Interviewer: The target is a TfoX C-terminal domain-containing protein from a Bacteroidales bacterium, and the binder is a 66-residue minibinder. What comes first?
Target sequence: MEDDLTEVLNIGKETARKLNEVGIDSFETLVHLGTEQVFKKLKSKDPNTCINLLYSVEGAIEGIKWNQISKERKLELTEFFRNNS
Starting design: MSALAARYIRILRNLARHLSRKMPEKREAFLAAARVYEGRLRREGGERDVRIFREFLARILEEMAQ

Designer: A caution: the structures and the binding effects discussed here all come from computation, and nothing has been measured. The target sequence may also be just one domain of the protein.

Interviewer: What does the site look like?

Designer: It is mostly helical, with loop residues V8, S26, G63 and I64 at its edges. Acidic side chains (D4, E7, E28, E58, E62, E72) surround a greasier patch of F27, V31 and I61. The starting binder lays its first helix across this. R7 and R10 form salt bridges with the target's acids, as does K22, while I11, N14, L15 and H18 cover the middle. On the second helix, Y37 and R40 hydrogen-bond to the target's backbone at V31 and L33.

Interviewer: That design is the first baseline. Trial 1 combines R7Y, R10Y and R40L. How does it fare?

Designer: It outperforms the baseline in silico by a wide margin, so all three swaps carry forward. R7 bridges target E58 and E76; Y7 instead hydrogen-bonds to E58 and packs against E58 and E62. Y10 loses R10's salt bridge with E62 and only grazes it, and L40 loses R40's backbone bond. The binder also shifts, and Y37 lets go of V31. The listed contacts don't explain the gain, and no single swap can claim it.

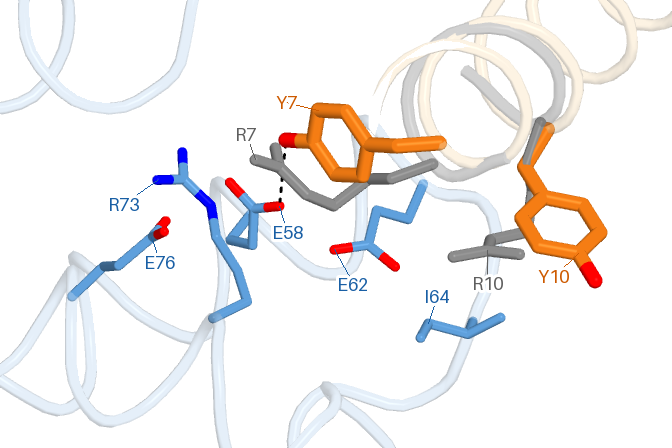
R7Y and R10Y, old side chains in gray and new ones in orange, with target residues E58, E62, I64, R73 and E76 in blue. These views use one predicted model apiece and draw its polar contacts as dashes; the text goes by what most predictions agree on, which may be fewer bonds.

Interviewer: Trial 2 takes I11H, F53Y and M64N together. Better or worse?

Designer: Much worse: the trio is predicted to weaken binding, and the model no longer settles on a reliable placement. In the baseline, I11 packs against target I61, M64 sits against E28, and F53 lightly touches V31. All three swaps add polarity to greasy side chains, which probably suits those contacts less well, but the trial can't say which one matters most.

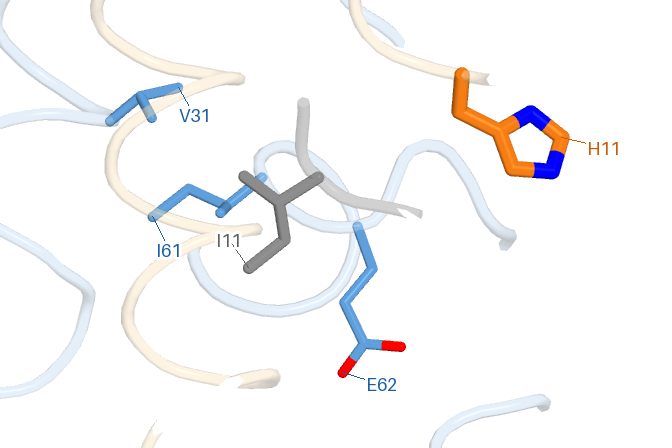
I11H, laid onto the earlier design's pose, with target residues V31, I61 and E62.

Interviewer: Trial 3 is a single swap on the first helix, H18A. What happens?

Designer: It is a far poorer predicted binder. H18 hydrogen-bonds to target D4 and packs against F27. Alanine has neither the polar group nor the ring, so the likely reason is the loss of both contacts at once. No dependable pose remains to inspect.

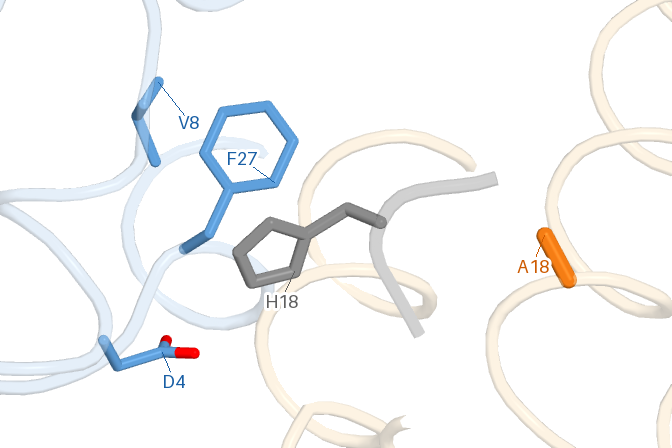
H18A, laid onto the earlier design's pose, with target residues D4, V8 and F27.

Interviewer: Trial 4 changes three more first-helix positions: N14V, L15Q and L19R.

Designer: It comes out far behind in the prediction, again without a trustworthy pose. N14 hydrogen-bonds to the target's backbone at A60 and I61 and packs against F27, E62 and G63. L15 rests on F27, E28 and V31, while L19 only brushes E28. Valine can't make N14's side-chain hydrogen bonds, and glutamine is a more polar partner for the greasy patch. Either could plausibly hurt; the trial doesn't separate them.

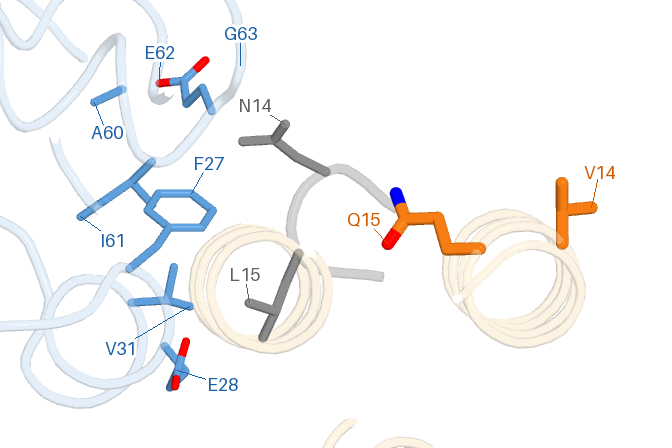
N14V and L15Q, laid onto the earlier design's pose, with target residues F27, E28, V31, A60, I61, E62 and G63.

Interviewer: Trial 5 returns to that asparagine with N14R, alongside L57R and L61Y on the third helix.

Designer: This is expected to hurt badly, and the baseline stands. Arginine is much larger than asparagine and may not fit where N14 meets the A60–G63 stretch. L57 and L61 have only light contact with the target, at V31 and H32. With three swaps at once, the blame can't be assigned.

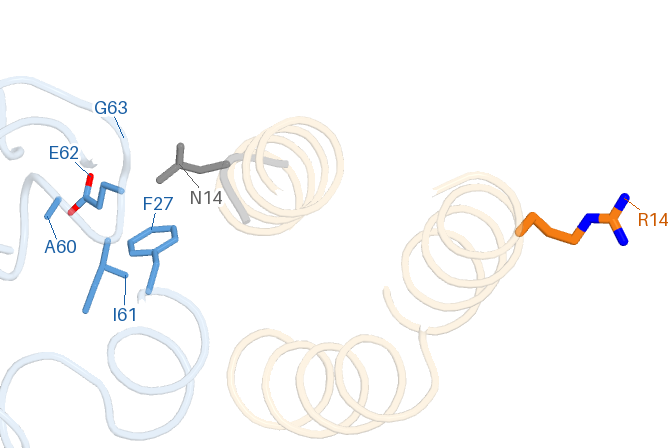
N14R, laid onto the earlier design's pose, with target residues F27, A60, I61, E62 and G63.

Interviewer: Trial 6 is Y7E alone. Does a negative charge work there?

Designer: No, it greatly underperforms the baseline in silico. Y7 hydrogen-bonds to target E58 and packs along E58 and E62. Glutamate would bring a third negative charge to that pair, so repulsion is the likely cause. Target R73 is nearby, but evidently doesn't compensate in the prediction.

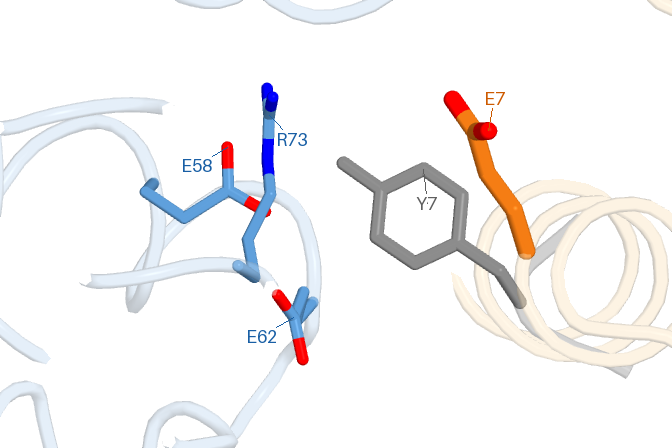
Y7E, laid onto the earlier design's pose, with target residues E58, E62 and R73.

Interviewer: Trial 7 tries the opposite charge at the same place, Y7R.

Designer: That swap comes out far ahead in the prediction and joins the baseline. R7 forms salt bridges with both E58 and E62 and packs against E62 and R73. Its positive charge suits the two acids, which seems to outweigh the like charge of R73. Y10 and I11 also gain packing against E62, and Y10 reaches I64.

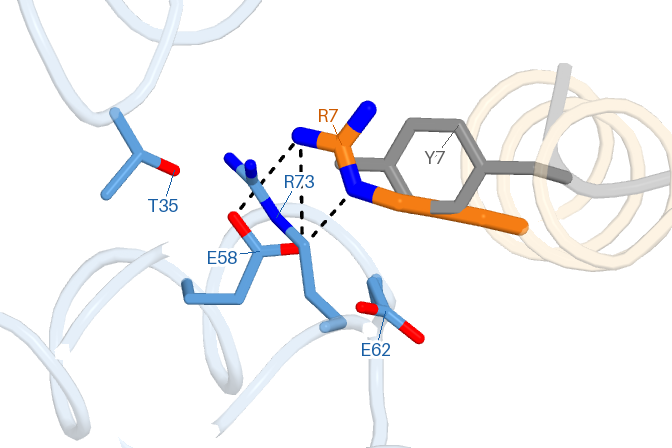
Y7R, with target residues T35, E58, E62 and R73.

Interviewer: Trial 8 is N14P, on its own.

Designer: It is predicted to weaken binding severely. N14 holds the target's backbone at A60 and I61 through its side chain, and proline can't replace those hydrogen bonds. Proline also tends to disrupt the middle of a helix, so the damage may be to the binder's shape as well as to the contact.

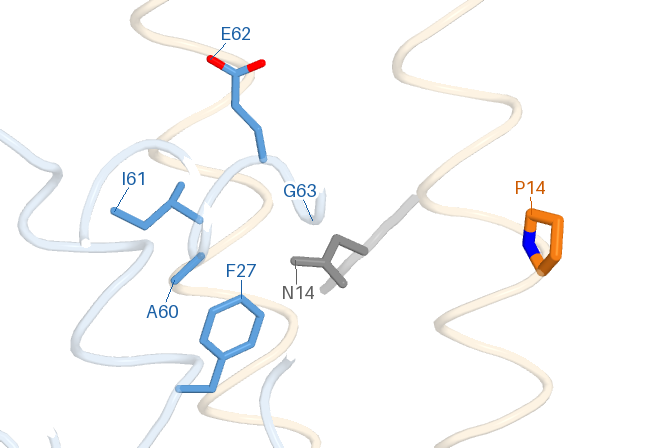
N14P, laid onto the earlier design's pose, with target residues F27, A60, I61, E62 and G63.

Interviewer: Trial 9 combines R7K, L19Y and L57Q.

Designer: It is a much poorer predicted binder. Lysine keeps the positive charge facing E58 and E62, so charge alone doesn't account for the drop. L19 and L57 barely meet the target in the baseline. The cause stays open.

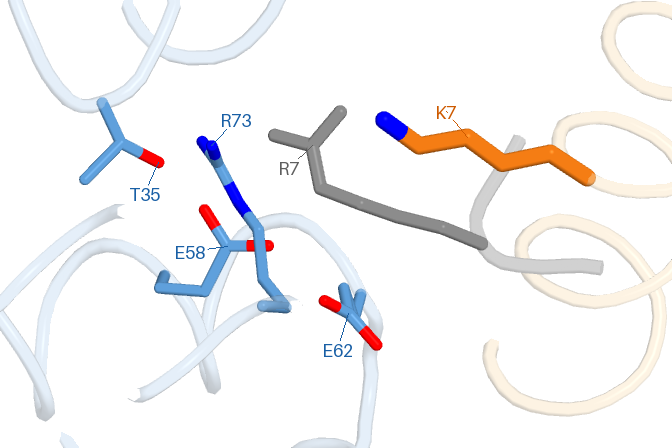
R7K, with target residues T35, E58, E62 and R73.

Interviewer: Trial 10 goes greasy near the acids: R7L and Y10I, plus L57Y.

Designer: The prediction puts it far behind. Leucine can't form R7's salt bridges with E58 and E62, a likely handicap. Y10 packs against E62 and I64 before the change, and L57 changes too, so R7L can't take all the blame.

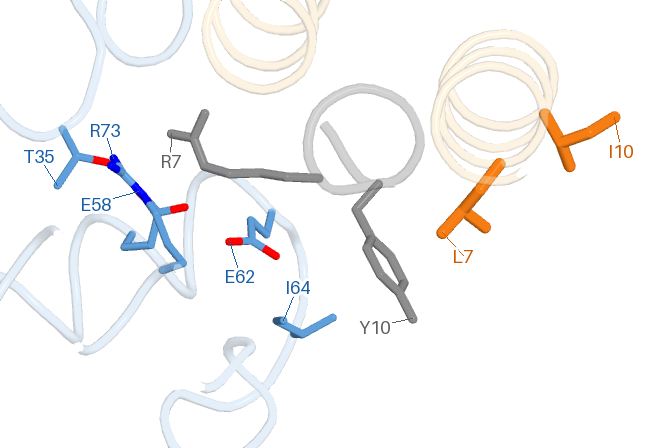
R7L and Y10I, laid onto the earlier design's pose, with target residues T35, E58, E62, I64 and R73.

Interviewer: Trial 11 is A3R, K22R and L57T.

Designer: Together they are expected to hurt a great deal. K22 bridges target D4 and E28, and arginine keeps that positive charge, so K22R isn't an obvious culprit. A3 merely grazes E72, and L57 has only its faint touch on V31 and H32. The contacts don't settle it.

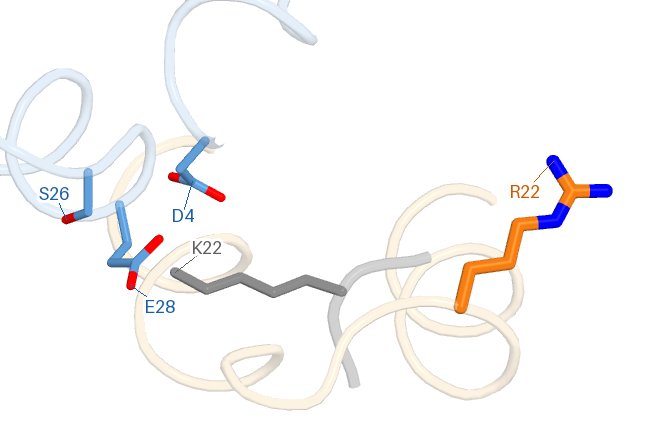
K22R, laid onto the earlier design's pose, with target residues D4, S26 and E28.

Interviewer: Trial 12 isolates L57Q. What does it show?

Designer: The single swap is enough to make the design far worse in the prediction. That could account for trial 9 by itself, leaving R7K and L19Y unjudged there. L57's contacts look too slight to explain so large an effect. Perhaps this leucine supports the binder's own packing, but that is a guess.

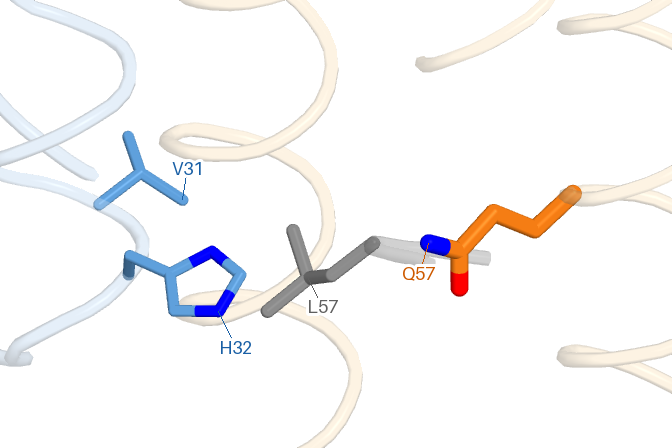
L57Q, laid onto the earlier design's pose, with target residues V31 and H32.

Interviewer: Trial 13 is E63L, also on the third helix.

Designer: It makes practically no difference in the prediction, so the baseline stays put. Neither side chain has a lasting contact with the target, which fits the flat result.

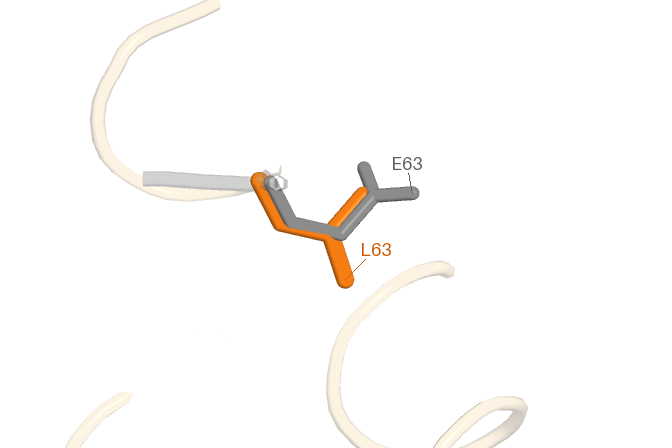
E63L, with no target residue close enough to be drawn.

Interviewer: Trial 14 groups R7K, K22A and L61M.

Designer: It underperforms in silico by a wide margin. K22A removes a positive charge that bridges D4 and E28, a plausible source of harm. Yet R7K and L61M change too, so the trial proves nothing about any one of them.

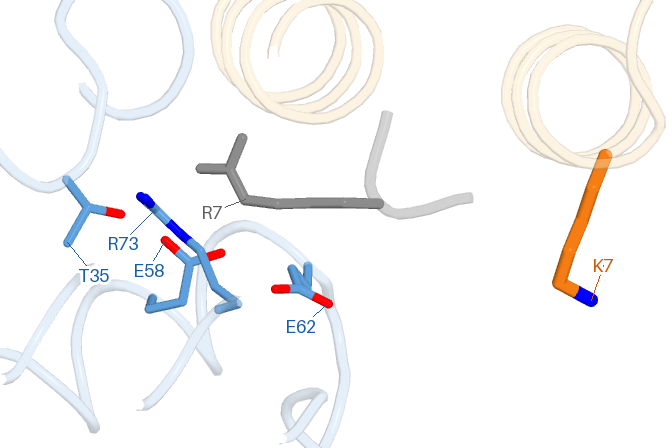
R7K, laid onto the earlier design's pose, with target residues T35, E58, E62 and R73.

Interviewer: Trial 15 is Y10R, K22R and E62S, the last on the binder's own E62.

Designer: This trio is a better predicted binder, a plain gain, and all three swaps carry forward. R10 trades Y10's packing on target E62 and I64 for a salt bridge with E62. R22 keeps K22's contacts with D4 and E28, and binder S62 touches nothing on the target. The new salt bridge may help, but the credit is shared.

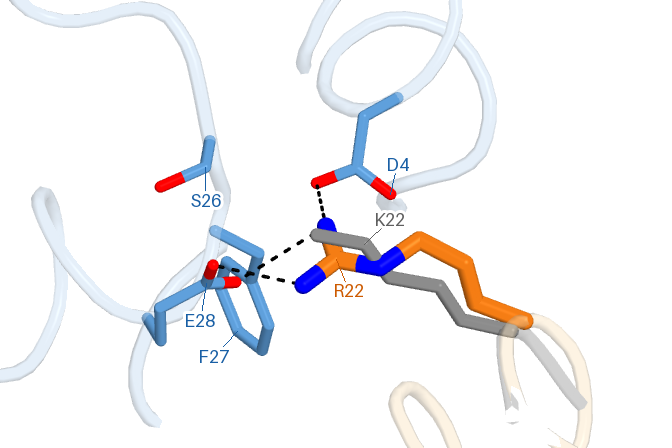
K22R, with target residues D4, S26, F27 and E28.

Interviewer: Trial 16 is R7M, L15V and L57K.

Designer: It falls far behind in the prediction. Methionine has no charge to offer E58 and E62, and valine is smaller than the leucine resting on F27, E28 and V31. Either may contribute, as may L57K.

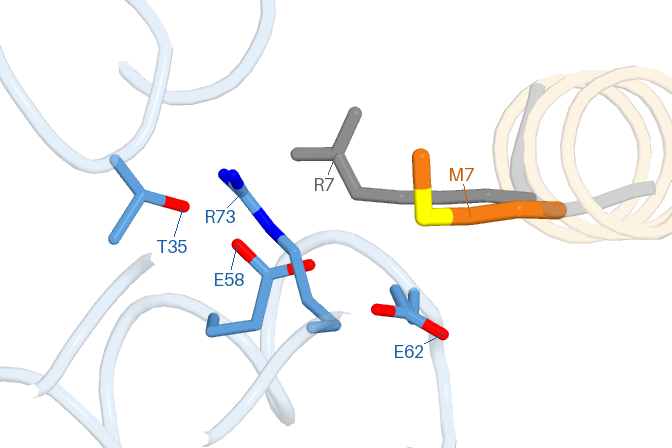
R7M, with target residues T35, E58, E62 and R73.

Interviewer: And trial 17, S20A?

Designer: It is predicted to weaken binding strongly, though neither side chain steadily contacts the target. The binder shifts: R7 loses its bridge to E62, R22 swaps E28 for E7, and M64 leaves E28. L19 and Y37 gain contacts, but evidently not enough. Why so small a swap moves the pose is unclear.

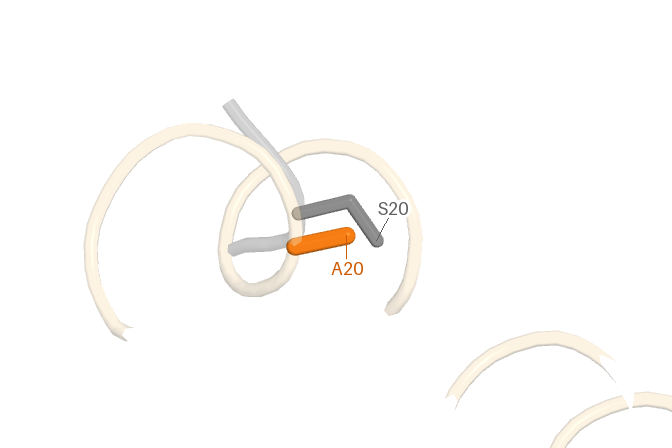
S20A, with no target residue close enough to be drawn.

Interviewer: So which design finishes on top?

Designer: The baseline set in trial 15, predicted to be far better than the start. R7 and R10 are back to their original arginines, so it differs from the start only by K22R, R40L and E62S.
Final design: MSALAARYIRILRNLARHLSRRMPEKREAFLAAARVYEGLLRREGGERDVRIFREFLARILSEMAQ

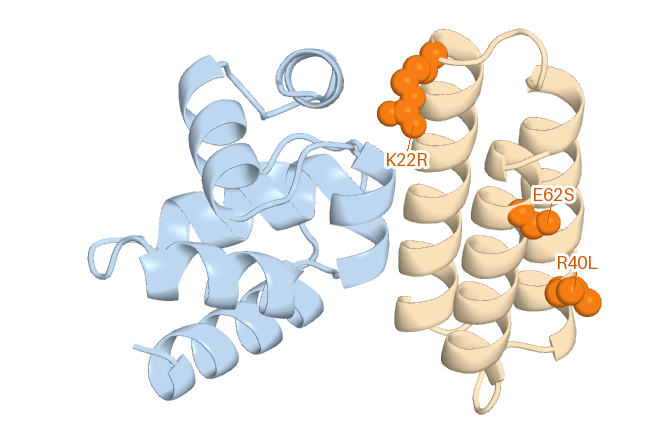
The whole final complex, target in pale blue and binder in pale orange, with side chains that differ from the start as orange spheres.

Interviewer: What does this target want from a binder?

Designer: The predictions favor a first helix that places positive charge against the target's acids. Position 7 has the clearest case: arginine beats tyrosine there, and glutamate fails alone. Lysine, leucine and methionine fail only in company, so they remain uncertain. Arginine at 10 and 22 fits the winning design, facing E62 and D4 with E28, though neither swap is tested alone.

Between those charges, keep N14 for the backbone at A60 and I61, and H18 for D4 and F27; N14P and H18A each fail alone. Greasy I11 and L15 suit I61 and the F27–V31 patch, but their replacements are tested only in groups.

Beyond the main contacts, avoid L57Q and S20A, which both do great predicted harm despite little or no direct contact. Position 63 tolerates leucine. R40L stays in the best design, but its own contribution is never isolated.